Substitutions in a minibinder against a Listeria transcriptional regulator-related protein

The starting design was a 68-residue helical minibinder that lay with its second and third helices against a transcriptional regulator-related protein from Listeria. All structures and binding outcomes described here were computed, not measured.

Target sequence: MINLERKEKKLVINIREICEENNISMSELARLSDIEPSKISALANGKRQRLQVAHIERICETLNIYDANKLFTILDVDNTIK

Starting design: SEDALTDRDAPLTPAVFQNQIAVIRFLRRLKERGSMSPENRAALREFAANLGRRVTPEQRAELAAALQ

Predicted complex (target, then binder):
Amino acid sequence: MINLERKEKKLVINIREICEENNISMSELARLSDIEPSKISALANGKRQRLQVAHIERICETLNIYDANKLFTILDVDNTIK
Amino acid sequence: SEDALTDRDAPLTPAVFQNQIAVIRFLRRLKERGSMSPENRAALREFAANLGRRVTPEQRAELAAALQ
Repeated sequence: MINLERKEKKLVINIREICEENNISMSELARLSDIEPSKISALANGKRQRLQVAHIERICETLNIYDANKLFTILDVDNTIK
Repeated sequence: SEDALTDRDAPLTPAVFQNQIAVIRFLRRLKERGSMSPENRAALREFAANLGRRVTPEQRAELAAALQ
């Protein structure tokens, strides 16, 4: 049995943590940042390999985020599910 | 769906690669305004190293430059 922690890495934006710290829902974040809710959800769940940097920038601008330490997480992806 | 396994093993398309580099550059720009923790720096380097296993030598060099 092979240890798979190093097979694939995924970068995910910490949307849920950001919403919690600002006392807003993801729906409210979408409204405040003028981003479709599905795009917010995709960022939160790491659904896509491509992340729209413009949306991440807009979220940071909306909420005055200057500190990358709270913005992202790197996860191991052991099996791909579709 | 078994097709997801082929996506994991396939080389990155140029569009996906450029997107990933843009994300890394953005995160590094934020780092300049505040200190990035040693844990997050290591994680980001590990993410980039993982990407680098699936790109061309030219793309790998570009990725390394983005992490500087």

On binder helix 2, Val23, Phe26, Leu27 and Leu30 covered a largely hydrophobic target surface that included Leu11, Leu51, Val53, Ile56, Tyr66 and Phe72. On helix 3, Asn40 hydrogen-bonded to target Asn69, and later residues followed the target strand from Lys9 to Leu11. Each step was made on the running best and compared with it, and only improvements were carried forward.

The first step, R8D, replaced a loop arginine that grazed target Lys7, Glu8, Asn79 and Thr80. The variant was predicted to bind far less strongly. It could not be placed reliably on the target, so the cause was unclear, though an acid near target Glu8 may have been repelled.

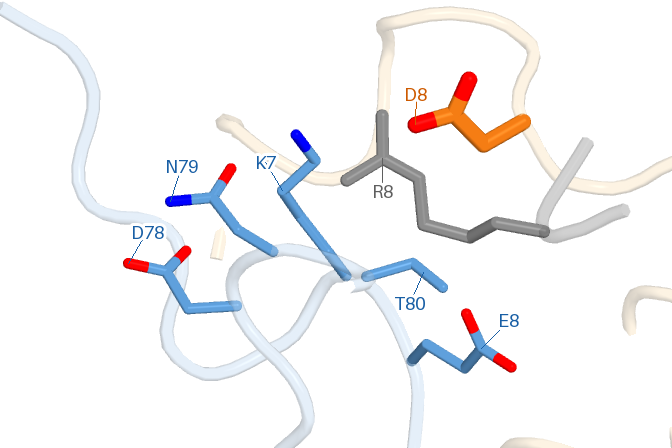
R8D laid onto the earlier pose, with the old side chain in gray, the new one in orange, and target Lys7, Glu8, Asp78, Asn79 and Thr80 in blue. Only one of the repeated predictions is pictured each time, with dashes for its possible hydrogen bonds; the text follows the consensus of the predictions, so the two can differ.

K31G removed a helix 2 lysine that had no steady target contact. Once it was made, the modelled interaction was strengthened, and the variant became the running best. Gly31 only brushed target Ala68, but binder Ser35 gained hydrogen bonds to target Asp67 and Ala68, while binder Arg29 lost its salt bridge to target Glu57. Removing the side chain probably let the neighbouring loop settle closer.

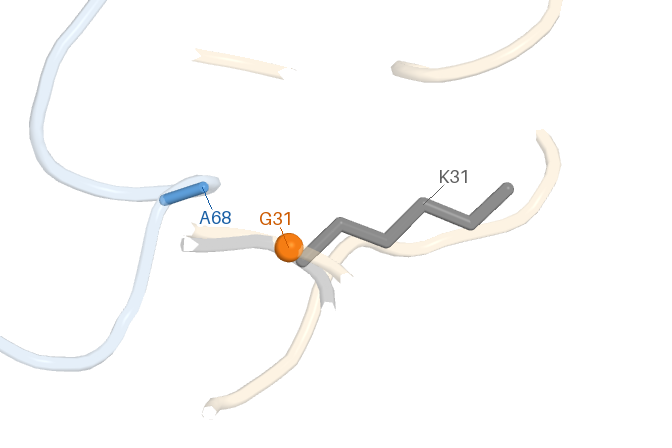
K31G beside target Ala68.

R54E reversed the charge of a helix 3 arginine paired with target Glu8. The binder outperformed the running best in the prediction and replaced it. The pose shifted: Glu54 formed a salt bridge with target Arg50, and helix 1 reached target Lys39 and Gln52. The acid apparently favored a placement against this basic part of the target.

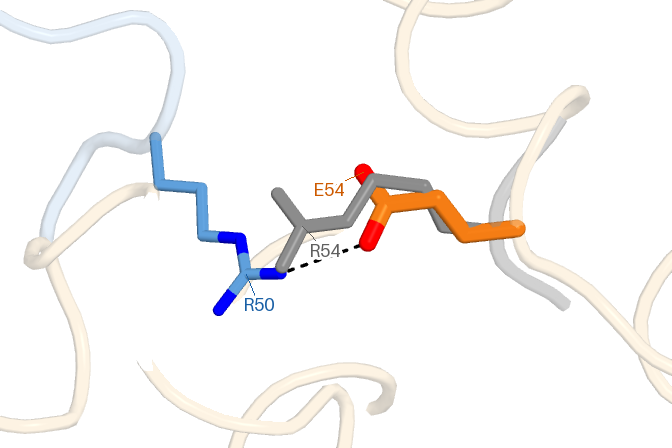
R54E and target Arg50, with the old binder laid onto the new pose.

L44V shortened a helix 3 leucine resting on target Phe72. The variant was expected to bind about as strongly and was set aside. Valine met the same ring, so the smaller hydrophobic side chain seemed sufficient.

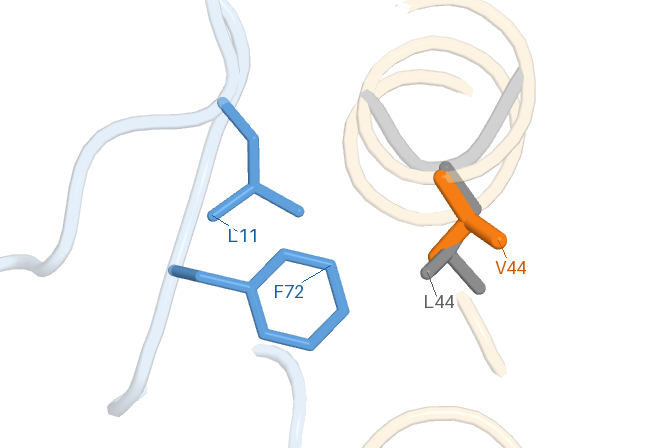
L44V with target Leu11 and Phe72.

The next step combined R8D and L44V. Binder Arg8 now paired with target Glu8 but lay near the like charge of target Lys10, while binder Leu44 still touched target Phe72. With both substitutions made, the predicted interaction was strengthened, and both were carried forward. Val44 kept its contact, and Asp8 lay against target Arg48 and Gln49, hydrogen-bonding to the backbone of Gln49 and Arg50. Since L44V alone had been neutral, the gain probably came from R8D. The pose adopted after R54E may have offered the aspartate a site it lacked in the first step.

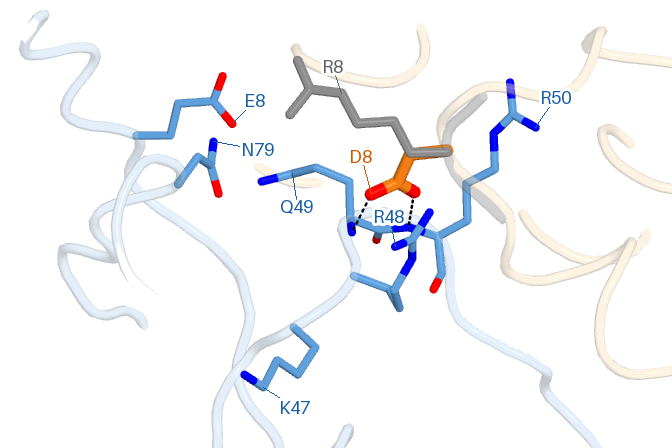
R8D with target Glu8, Arg48, Gln49 and Arg50.

D7N and S35G altered two loop residues: Asp7, whose backbone bonded to target Arg50, and Ser35, by now only grazing target Asn69. The modelled binder performed like the running best. Asn7 kept the bond, as expected of a main-chain contact, and Gly35 stayed at the fringe of the interface.

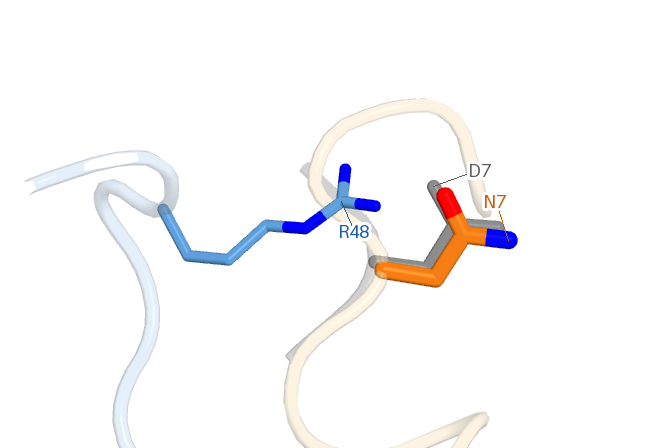
D7N near target Arg48.

N19F and R33E came together on helix 2, where Asn19 hydrogen-bonded to the backbone of target Val53 and Arg33 leaned on target Tyr66. The variant was predicted to bind much less strongly. No dependable pose emerged. Phenylalanine is bulky and cannot make the asparagine's hydrogen bond, but neither substitution was tested alone.

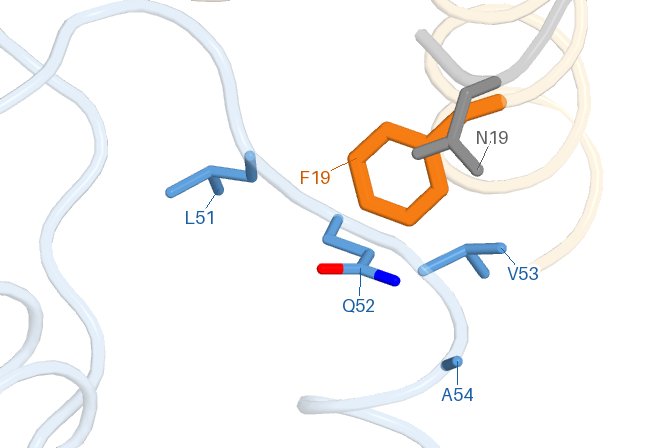
N19F laid onto the earlier pose, with target Leu51, Gln52, Val53 and Ala54.

E39Q neutralized a helix 3 glutamate that lightly touched target Thr73 and Ile74. Once it was made, the computed interaction was preserved as in the running best. Gln39 was just as peripheral, suggesting that this charge mattered little.

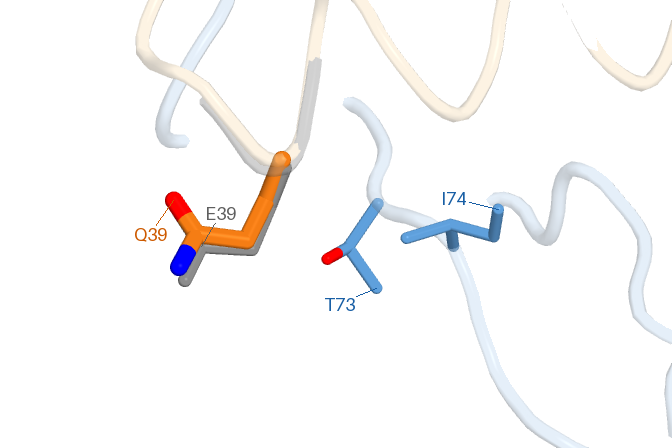
E39Q beside target Thr73 and Ile74.

T6D replaced a helix 1 threonine lying against target Arg50, Leu51 and Gln52. The binder was predicted to perform like the running best. Asp6 gained a salt bridge to target Lys39 but left target Arg50, and the two changes may have cancelled.

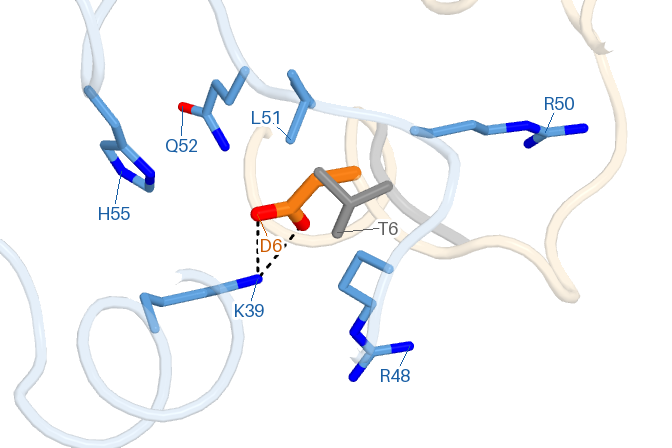
T6D with target Lys39, Arg50, Leu51 and Gln52.

F26L and E46P were made together. Binder Phe26 had covered target Val53, Ile56, Glu57 and Cys60, and binder Glu46 had rested on target Lys9 and Ile74. The variant was expected to bind far less strongly. Leu26 reached only target Val53 and Ile56, and Pro46 only target Lys9. Leucine probably underfilled the site and proline may have distorted helix 3, but their effects could not be separated.

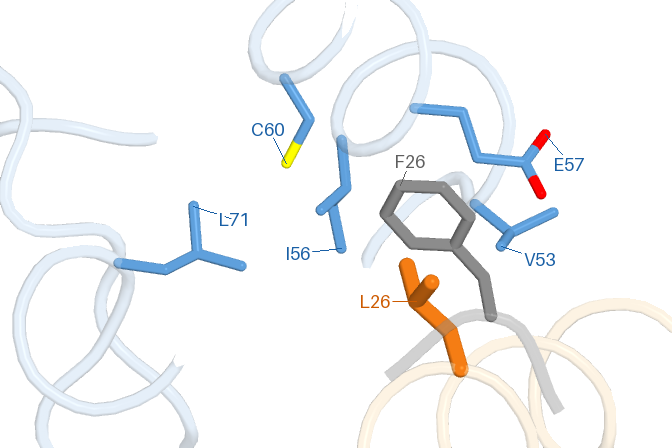
F26L with target Val53, Ile56, Glu57 and Cys60.

Q20D changed a helix 2 glutamine that lay along target Arg50 and hydrogen-bonded to the backbone of target Leu51. With this substitution, the modelled interaction was severely undermined, and the binder had no reliable placement. Aspartate is shorter and lacks an amide donor, so it probably could not keep the backbone bond, however attractive the nearby arginine.

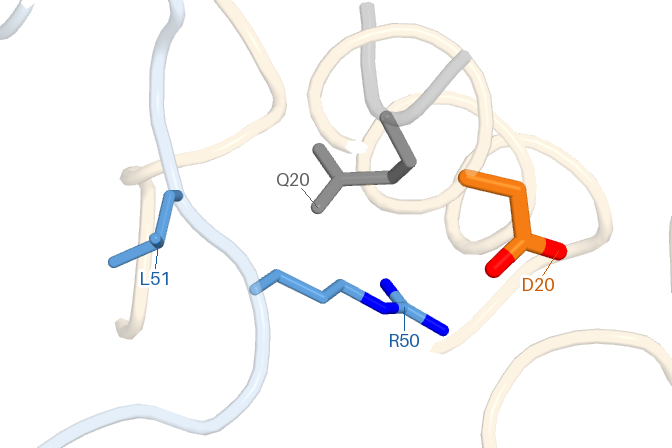
Q20D laid onto the earlier pose, with target Arg50 and Leu51.

V16Y enlarged a helix 2 valine that sat against target Arg50. The binder underperformed the running best in the prediction. Tyr16 hardly met the arginine, which binder Leu12 now touched, suggesting that the ring did not fit where the compact valine had.

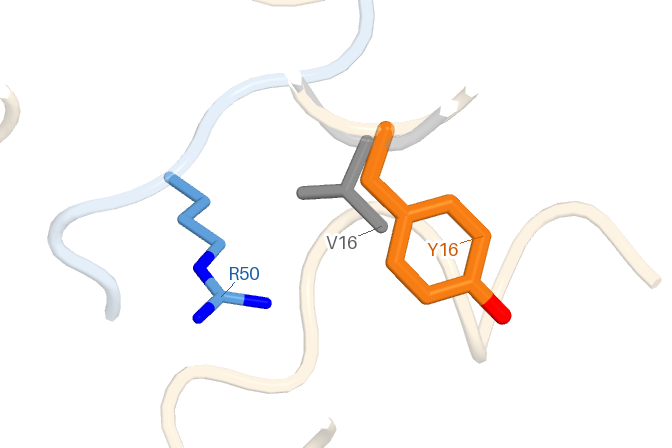
V16Y beside target Arg50.

N40D replaced the helix 3 asparagine that hydrogen-bonded to the backbone of target Ala68, Asn69 and Phe72. The variant was predicted to bind less strongly. Asp40 still touched target Phe72 but made none of those bonds, and binder Ser37 lost its bonds to target Asn69. The likely reason was that an amide can donate hydrogen bonds to backbone carbonyls and a carboxylate cannot.

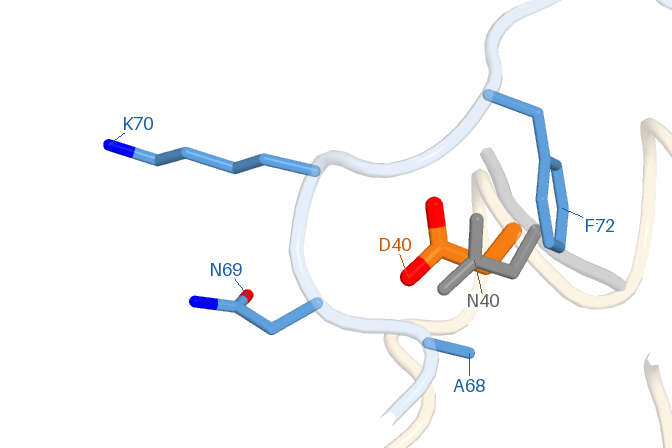
N40D with target Ala68, Asn69, Lys70 and Phe72.

G31Y put a large ring on helix 2 where glycine had just brushed target Ala68. Once it was made, the computed interaction was greatly weakened. Tyr31 pressed on that alanine, while binder Phe26, Leu27 and Leu30 lost contact with target Val53, Leu11 and Leu71, respectively. As glycine had also outperformed lysine, bulk here probably held the helix off the target.

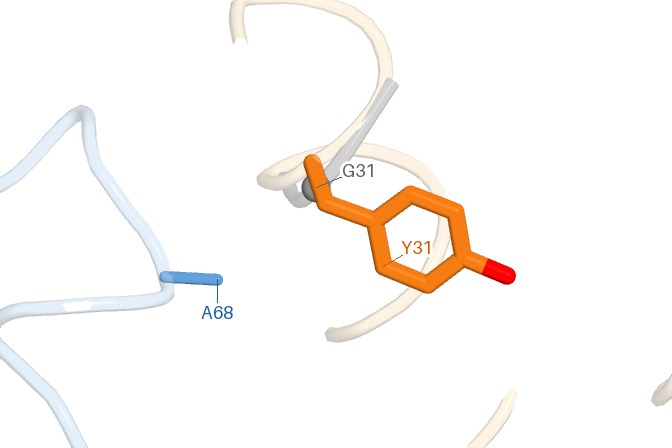
G31Y beside target Ala68.

A43L enlarged a helix 3 alanine nestled among target Leu11, Phe72, Thr73 and Ile74. The modelled binder fell far short of the running best. Leu43 and binder Leu27 both lost target Leu11, and binder Asn40 lost its bond to target Ala68. The larger side chain seemed to wedge the surfaces apart.

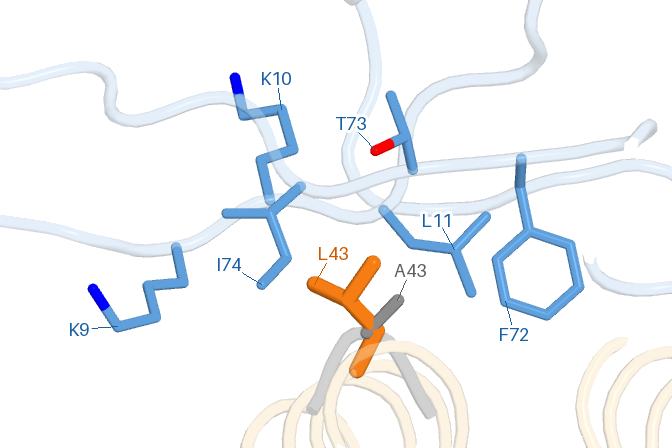
A43L with target Leu11, Phe72, Thr73 and Ile74.

L30E placed a charge on helix 2 where leucine had contacted target Tyr66, Asp67, Ala68 and Leu71. The variant was expected to bind much less strongly. Glu30 only skimmed target Ile65, Tyr66 and Ala68, probably because a carboxylate is costly to bury on a mostly nonpolar patch with an aspartate beside it.

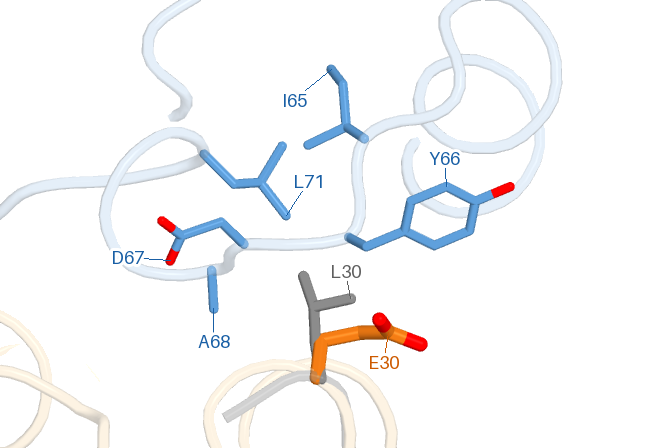
L30E with target Tyr66, Asp67, Ala68 and Leu71.

T6D and A43L were then combined, changing the threonine on target Arg50, Leu51 and Gln52 and the alanine between target Leu11 and the Phe72 strand. With both made, the predicted interaction was undermined. Asp6 formed salt bridges with target Lys39 and Arg48, and Leu43 kept the alanine's partners, but binder Leu27 and Asn40 again lost contacts. The aspartate may have softened the cost of the leucine without removing it.

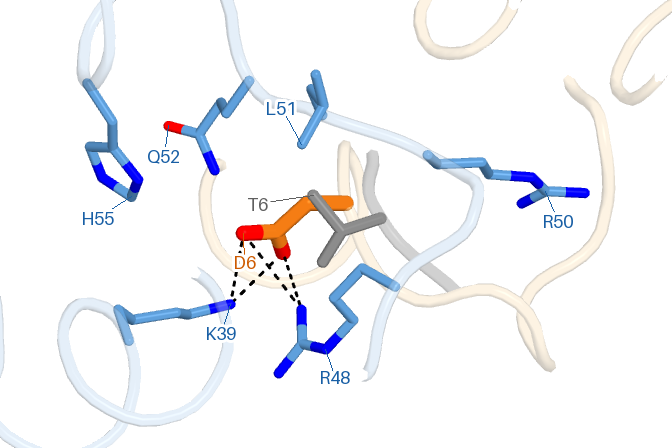
T6D with target Lys39, Arg48, Leu51 and Gln52.

E2M replaced a helix 1 glutamate touching target Gln52. The binder performed like the running best in the prediction. Met2 touched the same residue, so the contact apparently needed no charge.

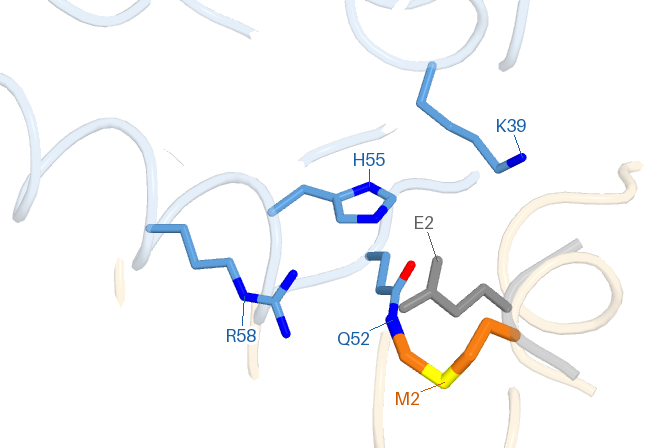
E2M with target Lys39, Gln52, His55 and Arg58.

The best design overall carried R8D, K31G, L44V and R54E. It was predicted to bind far better than the start, with a confidently modelled interface.

Final design: SEDALTDDDAPLTPAVFQNQIAVIRFLRRLGERGSMSPENRAAVREFAANLGREVTPEQRAELAAALQ

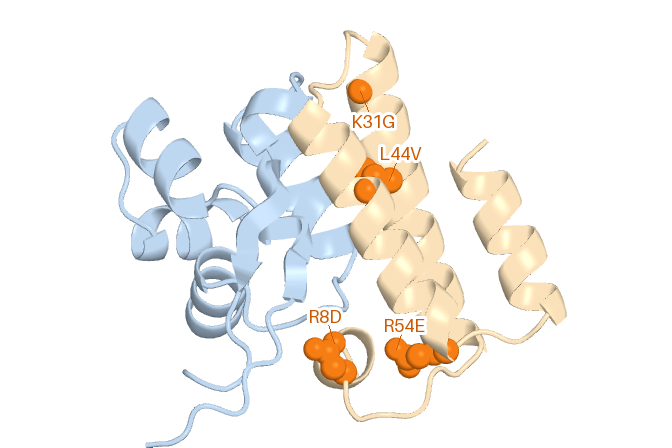
The final complex, with the target in pale blue, the binder in pale orange and the side chains that differ from the start as orange spheres.

The predictions favored a binder with a hydrophobic core of Val23, Phe26, Leu27, Leu30 and Phe47, and either valine or leucine at position 44. Close approach seemed to need glycine at 31, alanine at 43 and a compact valine at 16. Around the core, they favored amides that bonded to the target backbone, at binder Gln20, Asn40 and possibly Asn19. They also favored acids facing the target's Arg48 to Arg50 loop: Glu54 and, in the shifted pose, Asp8. Binder positions 2, 6, 7, 35 and 39 tolerated the substitutions tried. The changes to avoid were bulk at 16, 31 or 43, acids at 20, 30 or 40, and the pairs N19F with R33E and F26L with E46P.